# A two-helix minibinder against a response regulator

A tryptophan, its broad indole ring set on a helix among serines, a leucine and acidic side chains, was the most distinctive residue of this site. The target was a response regulator transcription factor from Gammaproteobacteria, possibly a single domain of it, and the binder was a 64-residue minibinder. Every structure and every verdict on binding here came from computation, not from experiment.

Target sequence: MRILLAEDDRSQAESIQSWLELDGYQVDWVERGDYALTAIEQHDYDCILLDRGLPQLAGEKVLTTIRHKQKNVPVIFITARDSIHDRVEGLDLGANDYLVKPFSLEELSARIRAQLRKAELST

Starting design: SREELKRELEEVKRLAKEELKEIVFFRRNEDKLSERGKRIYKVVVKDFKAHMKRFKELMRILNQ

In the starting model, the binder's first helix laid Lys17, Leu20 and Lys21 against that tryptophan, target Trp19. Its second helix brought Met52 and Phe55 onto target Leu22. The starting design served as the first running best.

## 1. L20P and R27E

When L20P and R27E were introduced, the predicted complex was far weaker, and no reliable pose emerged. Binder Leu20 had packed against target Ser15, Ser18, Trp19 and Leu105, while binder Arg27 had hydrogen-bonded to target Ser11 and Ser15. Proline probably disturbed the first helix, and glutamate could not donate hydrogen bonds as arginine had.

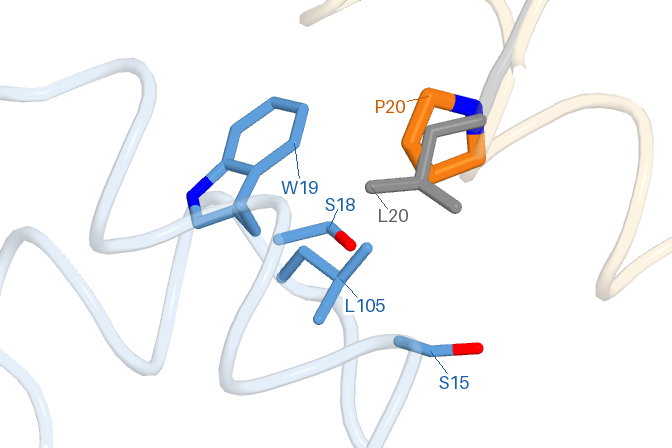
L20P, laid onto the earlier pose beside target Ser15, Ser18, Trp19 and Leu105, with the old side chain gray, the new one orange and target residues blue. The close-ups each come from a single predicted structure, whose polar contacts are dashed; some don't hold up in repeat predictions, and the text doesn't count them.

## 2. F48I and F55A

Once F48I and F55A were introduced, the modelled interaction weakened. Binder Phe55 had covered target Glu21 and Leu22, whereas alanine only grazed Leu22, and Ile48 lost the phenylalanine's faint touch on target Ser18. Contacts shifted elsewhere too: binder Lys56 gained a salt bridge to target Glu21, but binder Leu20 left target Ser15 and Leu105. The gains apparently did not repay the lost packing.

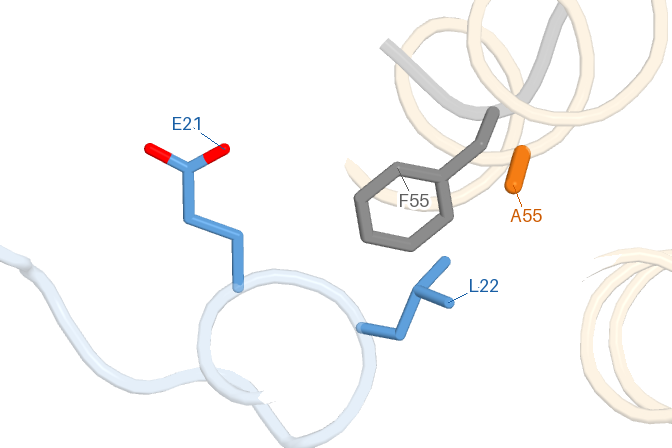
F55A beside target Glu21 and Leu22.

## 3. R27K and F55L

Carrying R27K and F55L, the design was predicted to bind far more weakly than the running best, and it could not be placed with confidence. Both edits looked conservative. Lysine, however, lacks the branched guanidinium with which binder Arg27 could bond to target Ser11 and Ser15, and leucine offers target Glu21 and Leu22 less surface than a ring. Either loss could have mattered.

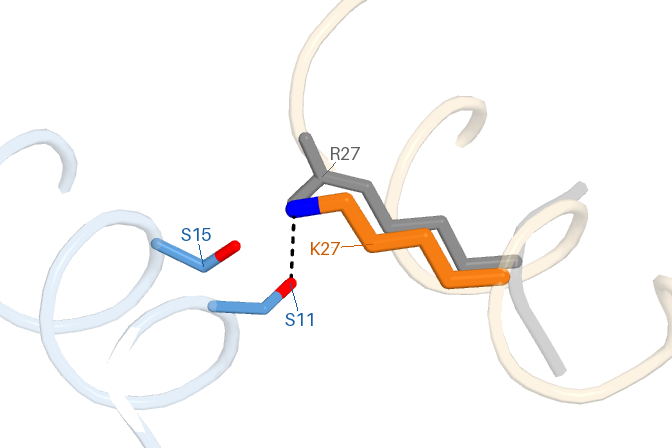
R27K beside target Ser11 and Ser15.

## 4. K21I, R27Q and R28W

When K21I, R27Q and R28W were introduced, the predicted complex was tighter, and this design became the running best. Binder Arg28 had packed on target Pro102 and bonded to the backbone of Phe103. Tryptophan gave up that bond but spread across target Gln12, Lys101 and Pro102, where a flat ring could rest on the proline and the carbon stems of the other side chains.

Binder Gln27 packed on target Ser11 and kept a hydrogen bond to Ser15. Binder Ile21 stayed on target Trp19, without the lysine's salt bridge to Glu106. Binder Val24 replaced Leu20 on target Leu105, and binder Lys13 reached target Leu22. Broader packing plausibly outweighed the lost polar bonds, though no single edit could be credited.

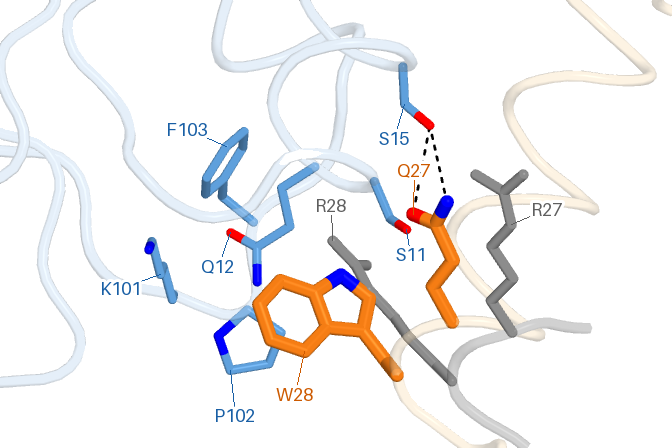
R28W and R27Q with target Ser11, Gln12, Ser15 and the Lys101 to Phe103 loop.

## 5. Q27M and W28R

Once Q27M and W28R were introduced, the computed interaction weakened. Methionine, lacking the amide of binder Gln27, made no hydrogen bond to target Ser15 and merely brushed it and Ser11. Binder Arg28 recovered its bond to the backbone of target Phe103 but gave up the ring's packing on Gln12 and Lys101.

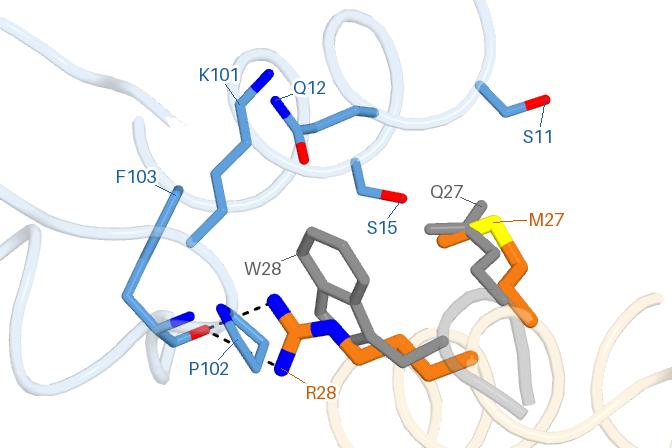
W28R and Q27M with target Ser11, Gln12, Ser15 and the Lys101 to Phe103 loop.

## 6. I23A and F55N

Carrying I23A and F55N, the design was expected to bind more weakly than the running best. Binder Ile23 had only skimmed target Ser15, and alanine made no lasting contact. The larger change was at binder position 55, where a small polar asparagine scarcely reached target Leu22. As in design 2, the result suggested that this leucine favored a large nonpolar partner.

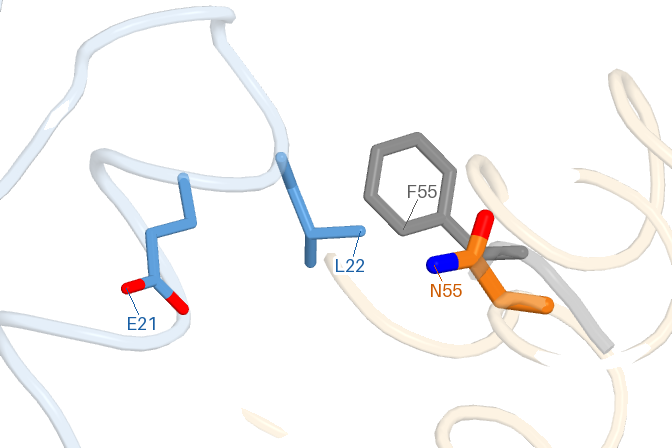
F55N beside target Glu21 and Leu22.

## 7. L20Y and F48W

When L20Y and F48W were introduced, the predicted complex was much weaker, with no dependable pose. Binder Leu20 had fitted against target Ser15, Ser18 and Trp19, and binder Phe48 had also rested on Ser18. Enlarging two side chains that met the same small serine may have crowded the interface.

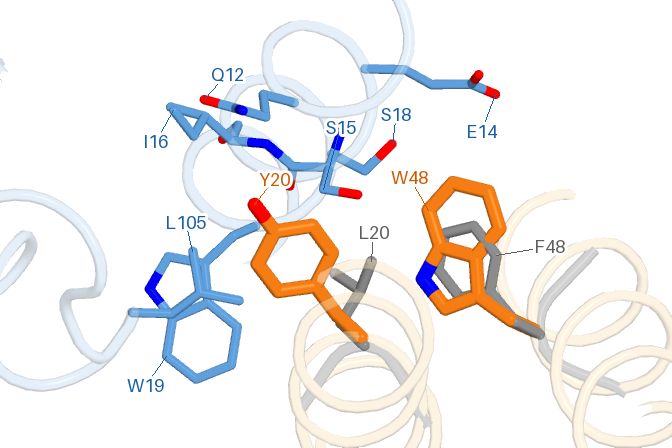
L20Y and F48W, laid onto the earlier pose near target Ser15, Ser18, Trp19 and Leu105.

## 8. K17I and L20A

Once K17I and L20A were introduced, the modelled interaction weakened sharply and the pose became uncertain. Binder Lys17 had done two jobs, packing on target Trp19 and Leu22 and forming a salt bridge with Asp23. Isoleucine could not supply the charge, and alanine at binder position 20 probably left a hollow beside target Trp19.

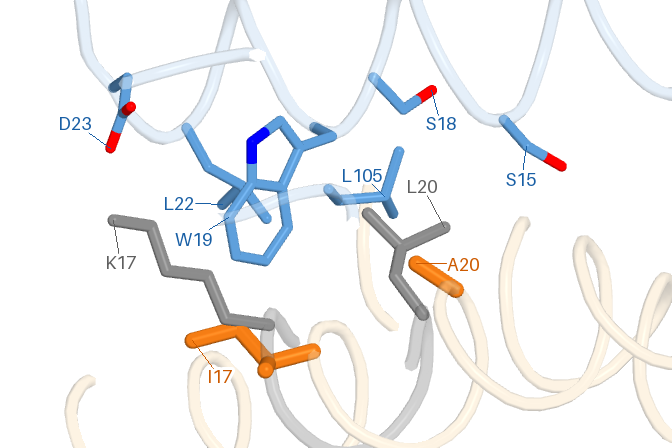
L20A and K17I with target Ser15, Ser18, Trp19, Leu22, Asp23 and Leu105.

## 9. A16F and I21V

Carrying A16F and I21V, the design was predicted to be a far weaker binder than the running best, and its placement was unresolved. Binder Ala16 had packed on target Leu22 with just a methyl group, so a phenyl ring may not have fitted. Valine also offered target Trp19 less surface than binder Ile21 had.

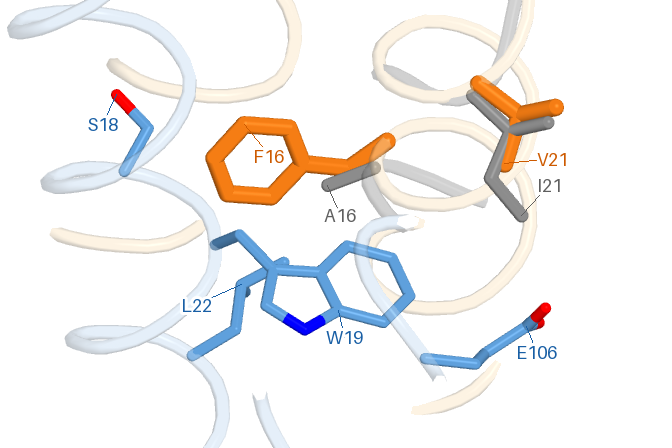
I21V and A16F with target Ser18, Trp19, Leu22 and Glu106.

## 10. I23V and M52F

When I23V and M52F were introduced, the computed complex was tighter, and both edits passed into the running best. Binder Met52 had packed on target Ser18 and Leu22, and phenylalanine kept these while adding Glu21. Binder Val23 grazed target Ser15 just as isoleucine had. Elsewhere, binder Leu20 regained target Leu105 and binder Lys13 left target Leu22. The ring's wider coverage was the likelier cause, although it was not tested alone.

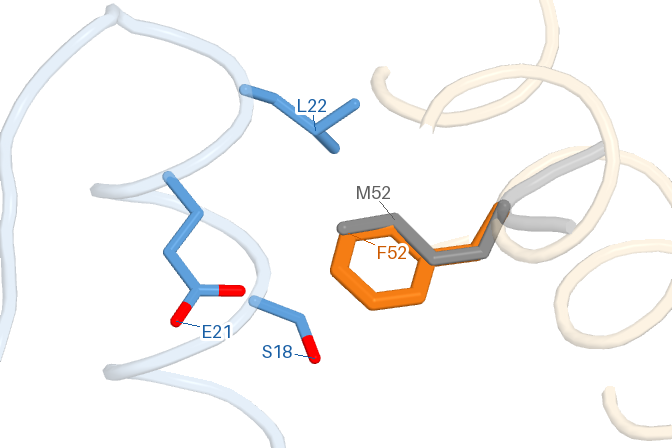
M52F beside target Ser18, Glu21 and Leu22.

## 11. W28R and A50G

Once W28R and A50G were introduced, the predicted interaction weakened. Binder Trp28 had by now spanned target Gln12, Lys101, Pro102 and Phe103, whereas arginine held only Pro102 and the Phe103 backbone. Binder Gln27 gained a hydrogen bond to target Ser11, but binder Val24 slipped off target Leu105. Binder position 50 made no steady contact, though glycine could have loosened the second helix.

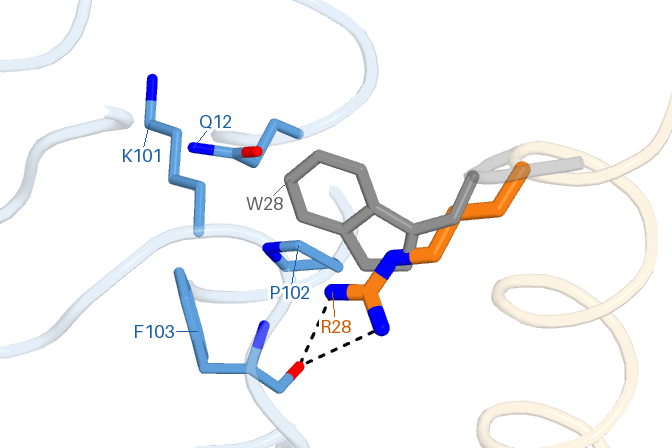
W28R beside target Gln12, Lys101, Pro102 and Phe103.

## 12. D31S and E35A

Carrying D31S and E35A, the design was predicted to bind about as well as the running best, which was retained. Neither binder position touched the target consistently, before or after. Removing these negative charges away from the interface seemed to matter little.

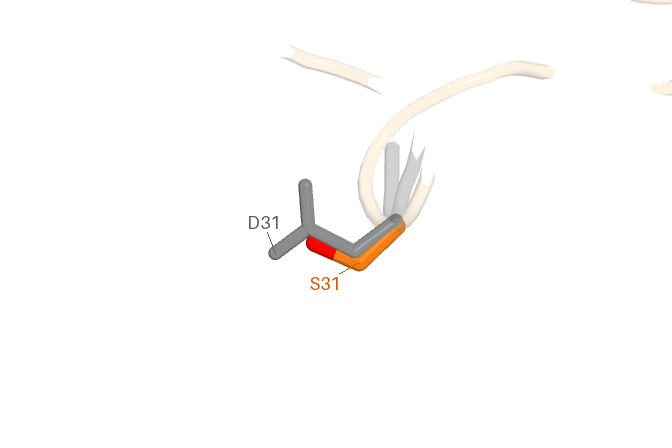
D31S, with no target residue close enough to be drawn.

## 13. E18A and W28R

When E18A and W28R were introduced, the modelled complex was weaker. Binder position 18 lay outside the interface with either side chain. Binder Arg28 again lost target Gln12 and Lys101, with the same shifts at binder Gln27 and Val24 as in design 11. Since alanine suits a helix, the missing tryptophan was the more plausible cause.

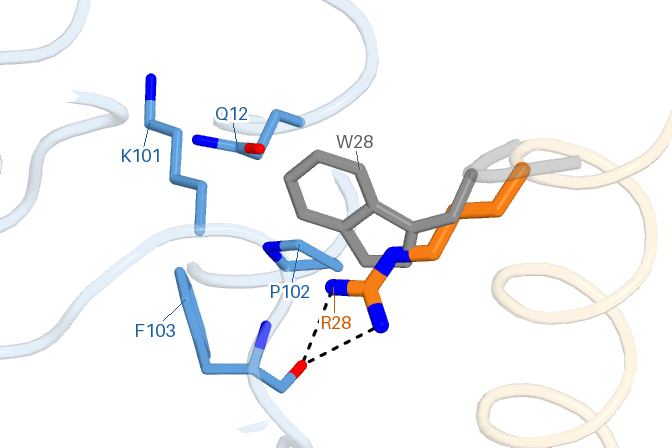
W28R with target Gln12 and the Lys101 to Phe103 loop.

## 14. E10A, W28R and K38H

Once E10A, W28R and K38H were introduced, the computed interaction weakened. Binder positions 10 and 38 had no lasting target contacts in either form. This time the only change in contacts was arginine's smaller footprint on the target loop around Pro102, which pointed to the ring's own packing as the important loss.

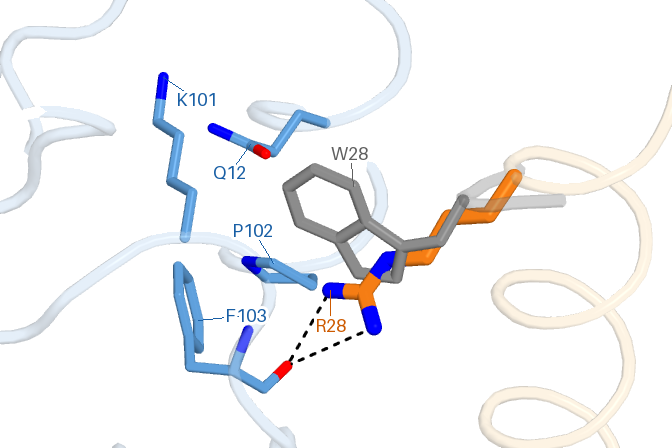
W28R near target Gln12, Lys101, Pro102 and Phe103.

## 15. Q27Y, W28N and F52M

Carrying Q27Y, W28N and F52M, the design was expected to bind far more weakly than the running best. Binder Tyr27 packed on target Ser11 but lost the hydrogen bond to Ser15. The short Asn28 hardly reached target Pro102, and Met52 gave up target Glu21. With the interface thinned along both binder helices, the losses probably added together.

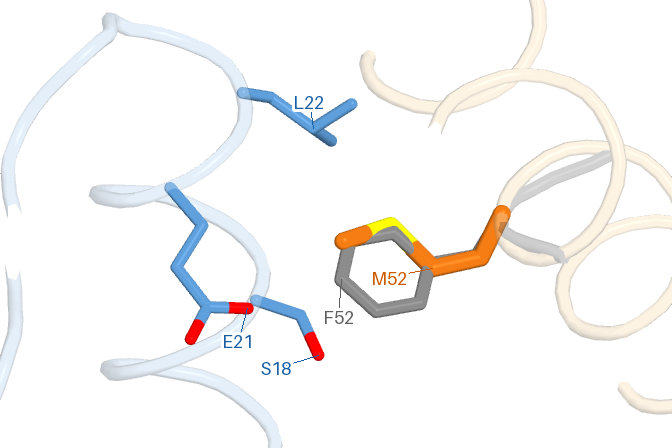
F52M beside target Ser18, Glu21 and Leu22.

## 16. W28R and E30Q

When W28R and E30Q were introduced, the predicted complex was weaker. Binder position 30 stayed clear of the target, while Arg28 repeated the contact changes of designs 11 and 13. The same outcome with so many different companion edits strongly suggested that a backbone hydrogen bond could not replace the tryptophan's packing.

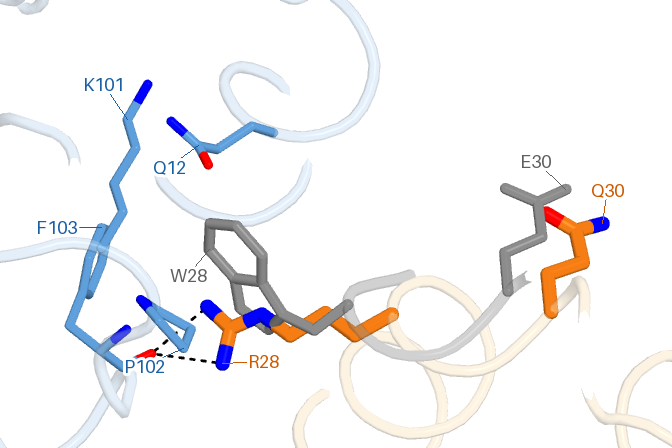
W28R against target Gln12, Lys101, Pro102 and Phe103.

## 17. K17L and K56R

Once K17L and K56R were introduced, the modelled interaction weakened greatly, leaving no trustworthy pose. Binder Lys56 had only brushed target Glu21, and arginine preserved its charge. Suspicion therefore fell on binder position 17, where leucine might have imitated lysine's packing on target Trp19 and Leu22 but, like isoleucine earlier, could not pair with Asp23.

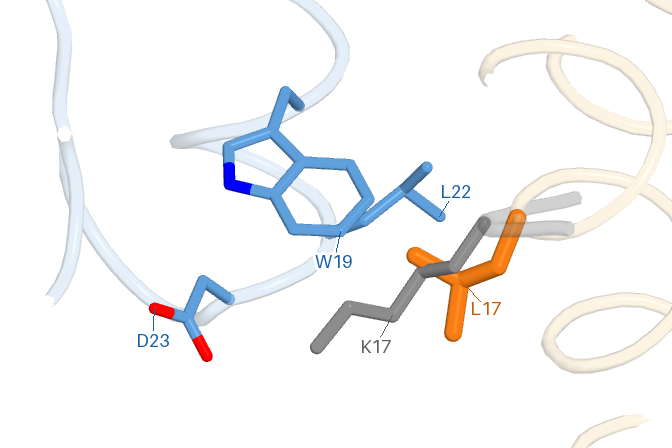
K17L beside target Trp19, Leu22 and Asp23.

## 18. E22R and V44T

Carrying E22R and V44T, the design was predicted to be a stronger binder than the running best, and it took over that place. Neither binder position made steady contact with the target before or after, so the contacts did not explain the gain. Reversing a negative charge might have suited the acidic target, but that remained conjecture.

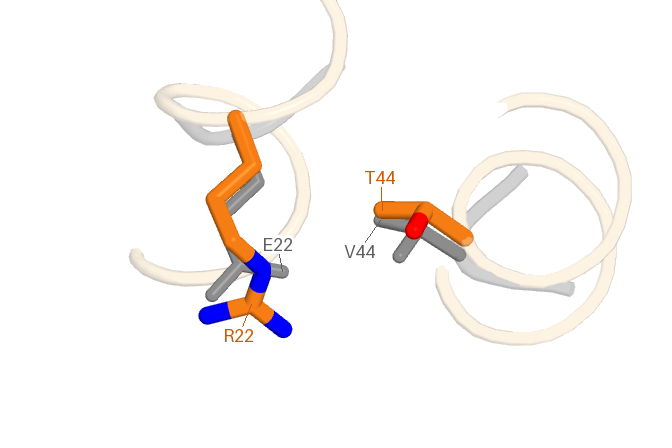
E22R and V44T, with no target residue close enough to be drawn.

## 19. A16N and Q27S

When A16N and Q27S were introduced, the computed complex was far weaker. Binder Gln27 had packed on target Ser11 and hydrogen-bonded to its backbone and to Ser15. Serine, though polar, was apparently too short and lost all of this. Binder Asn16 still packed on target Leu22, but placed a polar amide against a nonpolar side chain, and binder Leu20 lost target Leu105.

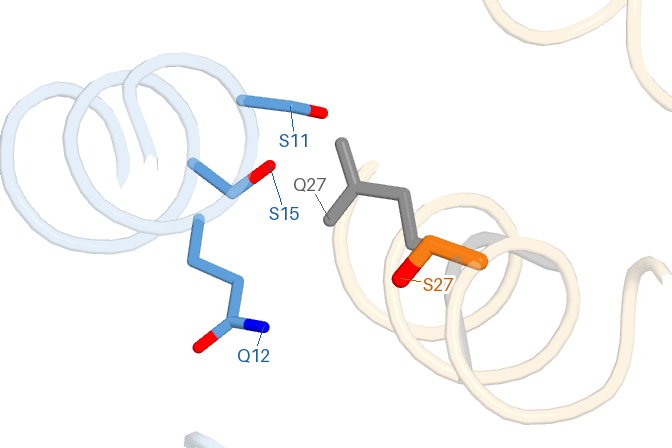
Q27S beside target Ser11, Gln12 and Ser15.

## What this target wanted from a binder

The best design overall was design 18, which carried K21I, E22R, I23V, R27Q, R28W, V44T and M52F. It was predicted to bind far better than the starting design, with a confidently modelled interface.

Final design: SREELKRELEEVKRLAKEELIRVVFFQWNEDKLSERGKRIYKVTVKDFKAHFKRFKELMRILNQ

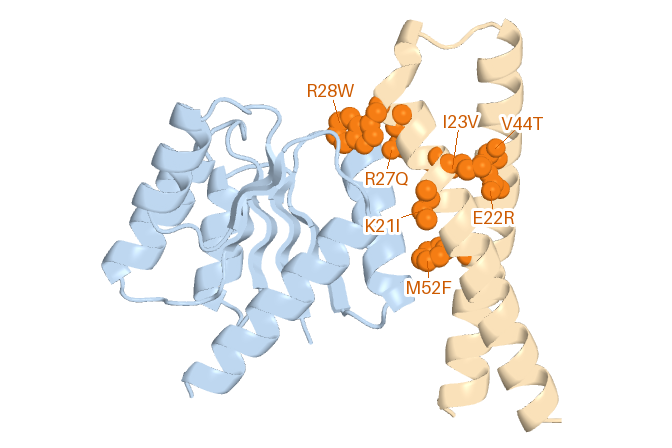
The final complex, with the target pale blue, the binder pale orange and side chains that differ from the start as orange spheres.

Around target Trp19, the predictions favored closely fitted aliphatic side chains: Leu20 at the center, Ile21 alongside and Val24 on neighboring target Leu105. They also favored Lys17, whose stem packed while its charge met target Asp23. Around target Leu22, they favored a small Ala16 and aromatic rings at binder positions 52 and 55, with Lys13 also on that leucine and Phe48 on target Ser18.

At the other end of the site, the predictions favored a long hydrogen-bonding side chain such as glutamine at binder position 27, facing target Ser11 and Ser15. Next to it they favored tryptophan at position 28, lying across target Gln12 and the Lys101 to Phe103 loop, the preference with the most repeated support.

The changes to avoid, according to the predictions, were replacing Trp28 with arginine or asparagine, removing the charge of Lys17, resizing Leu20 or making it proline, enlarging Ala16, shrinking Phe55, and giving up the hydrogen bonds at binder position 27. Because every design combined edits, each of these preferences remained an inference.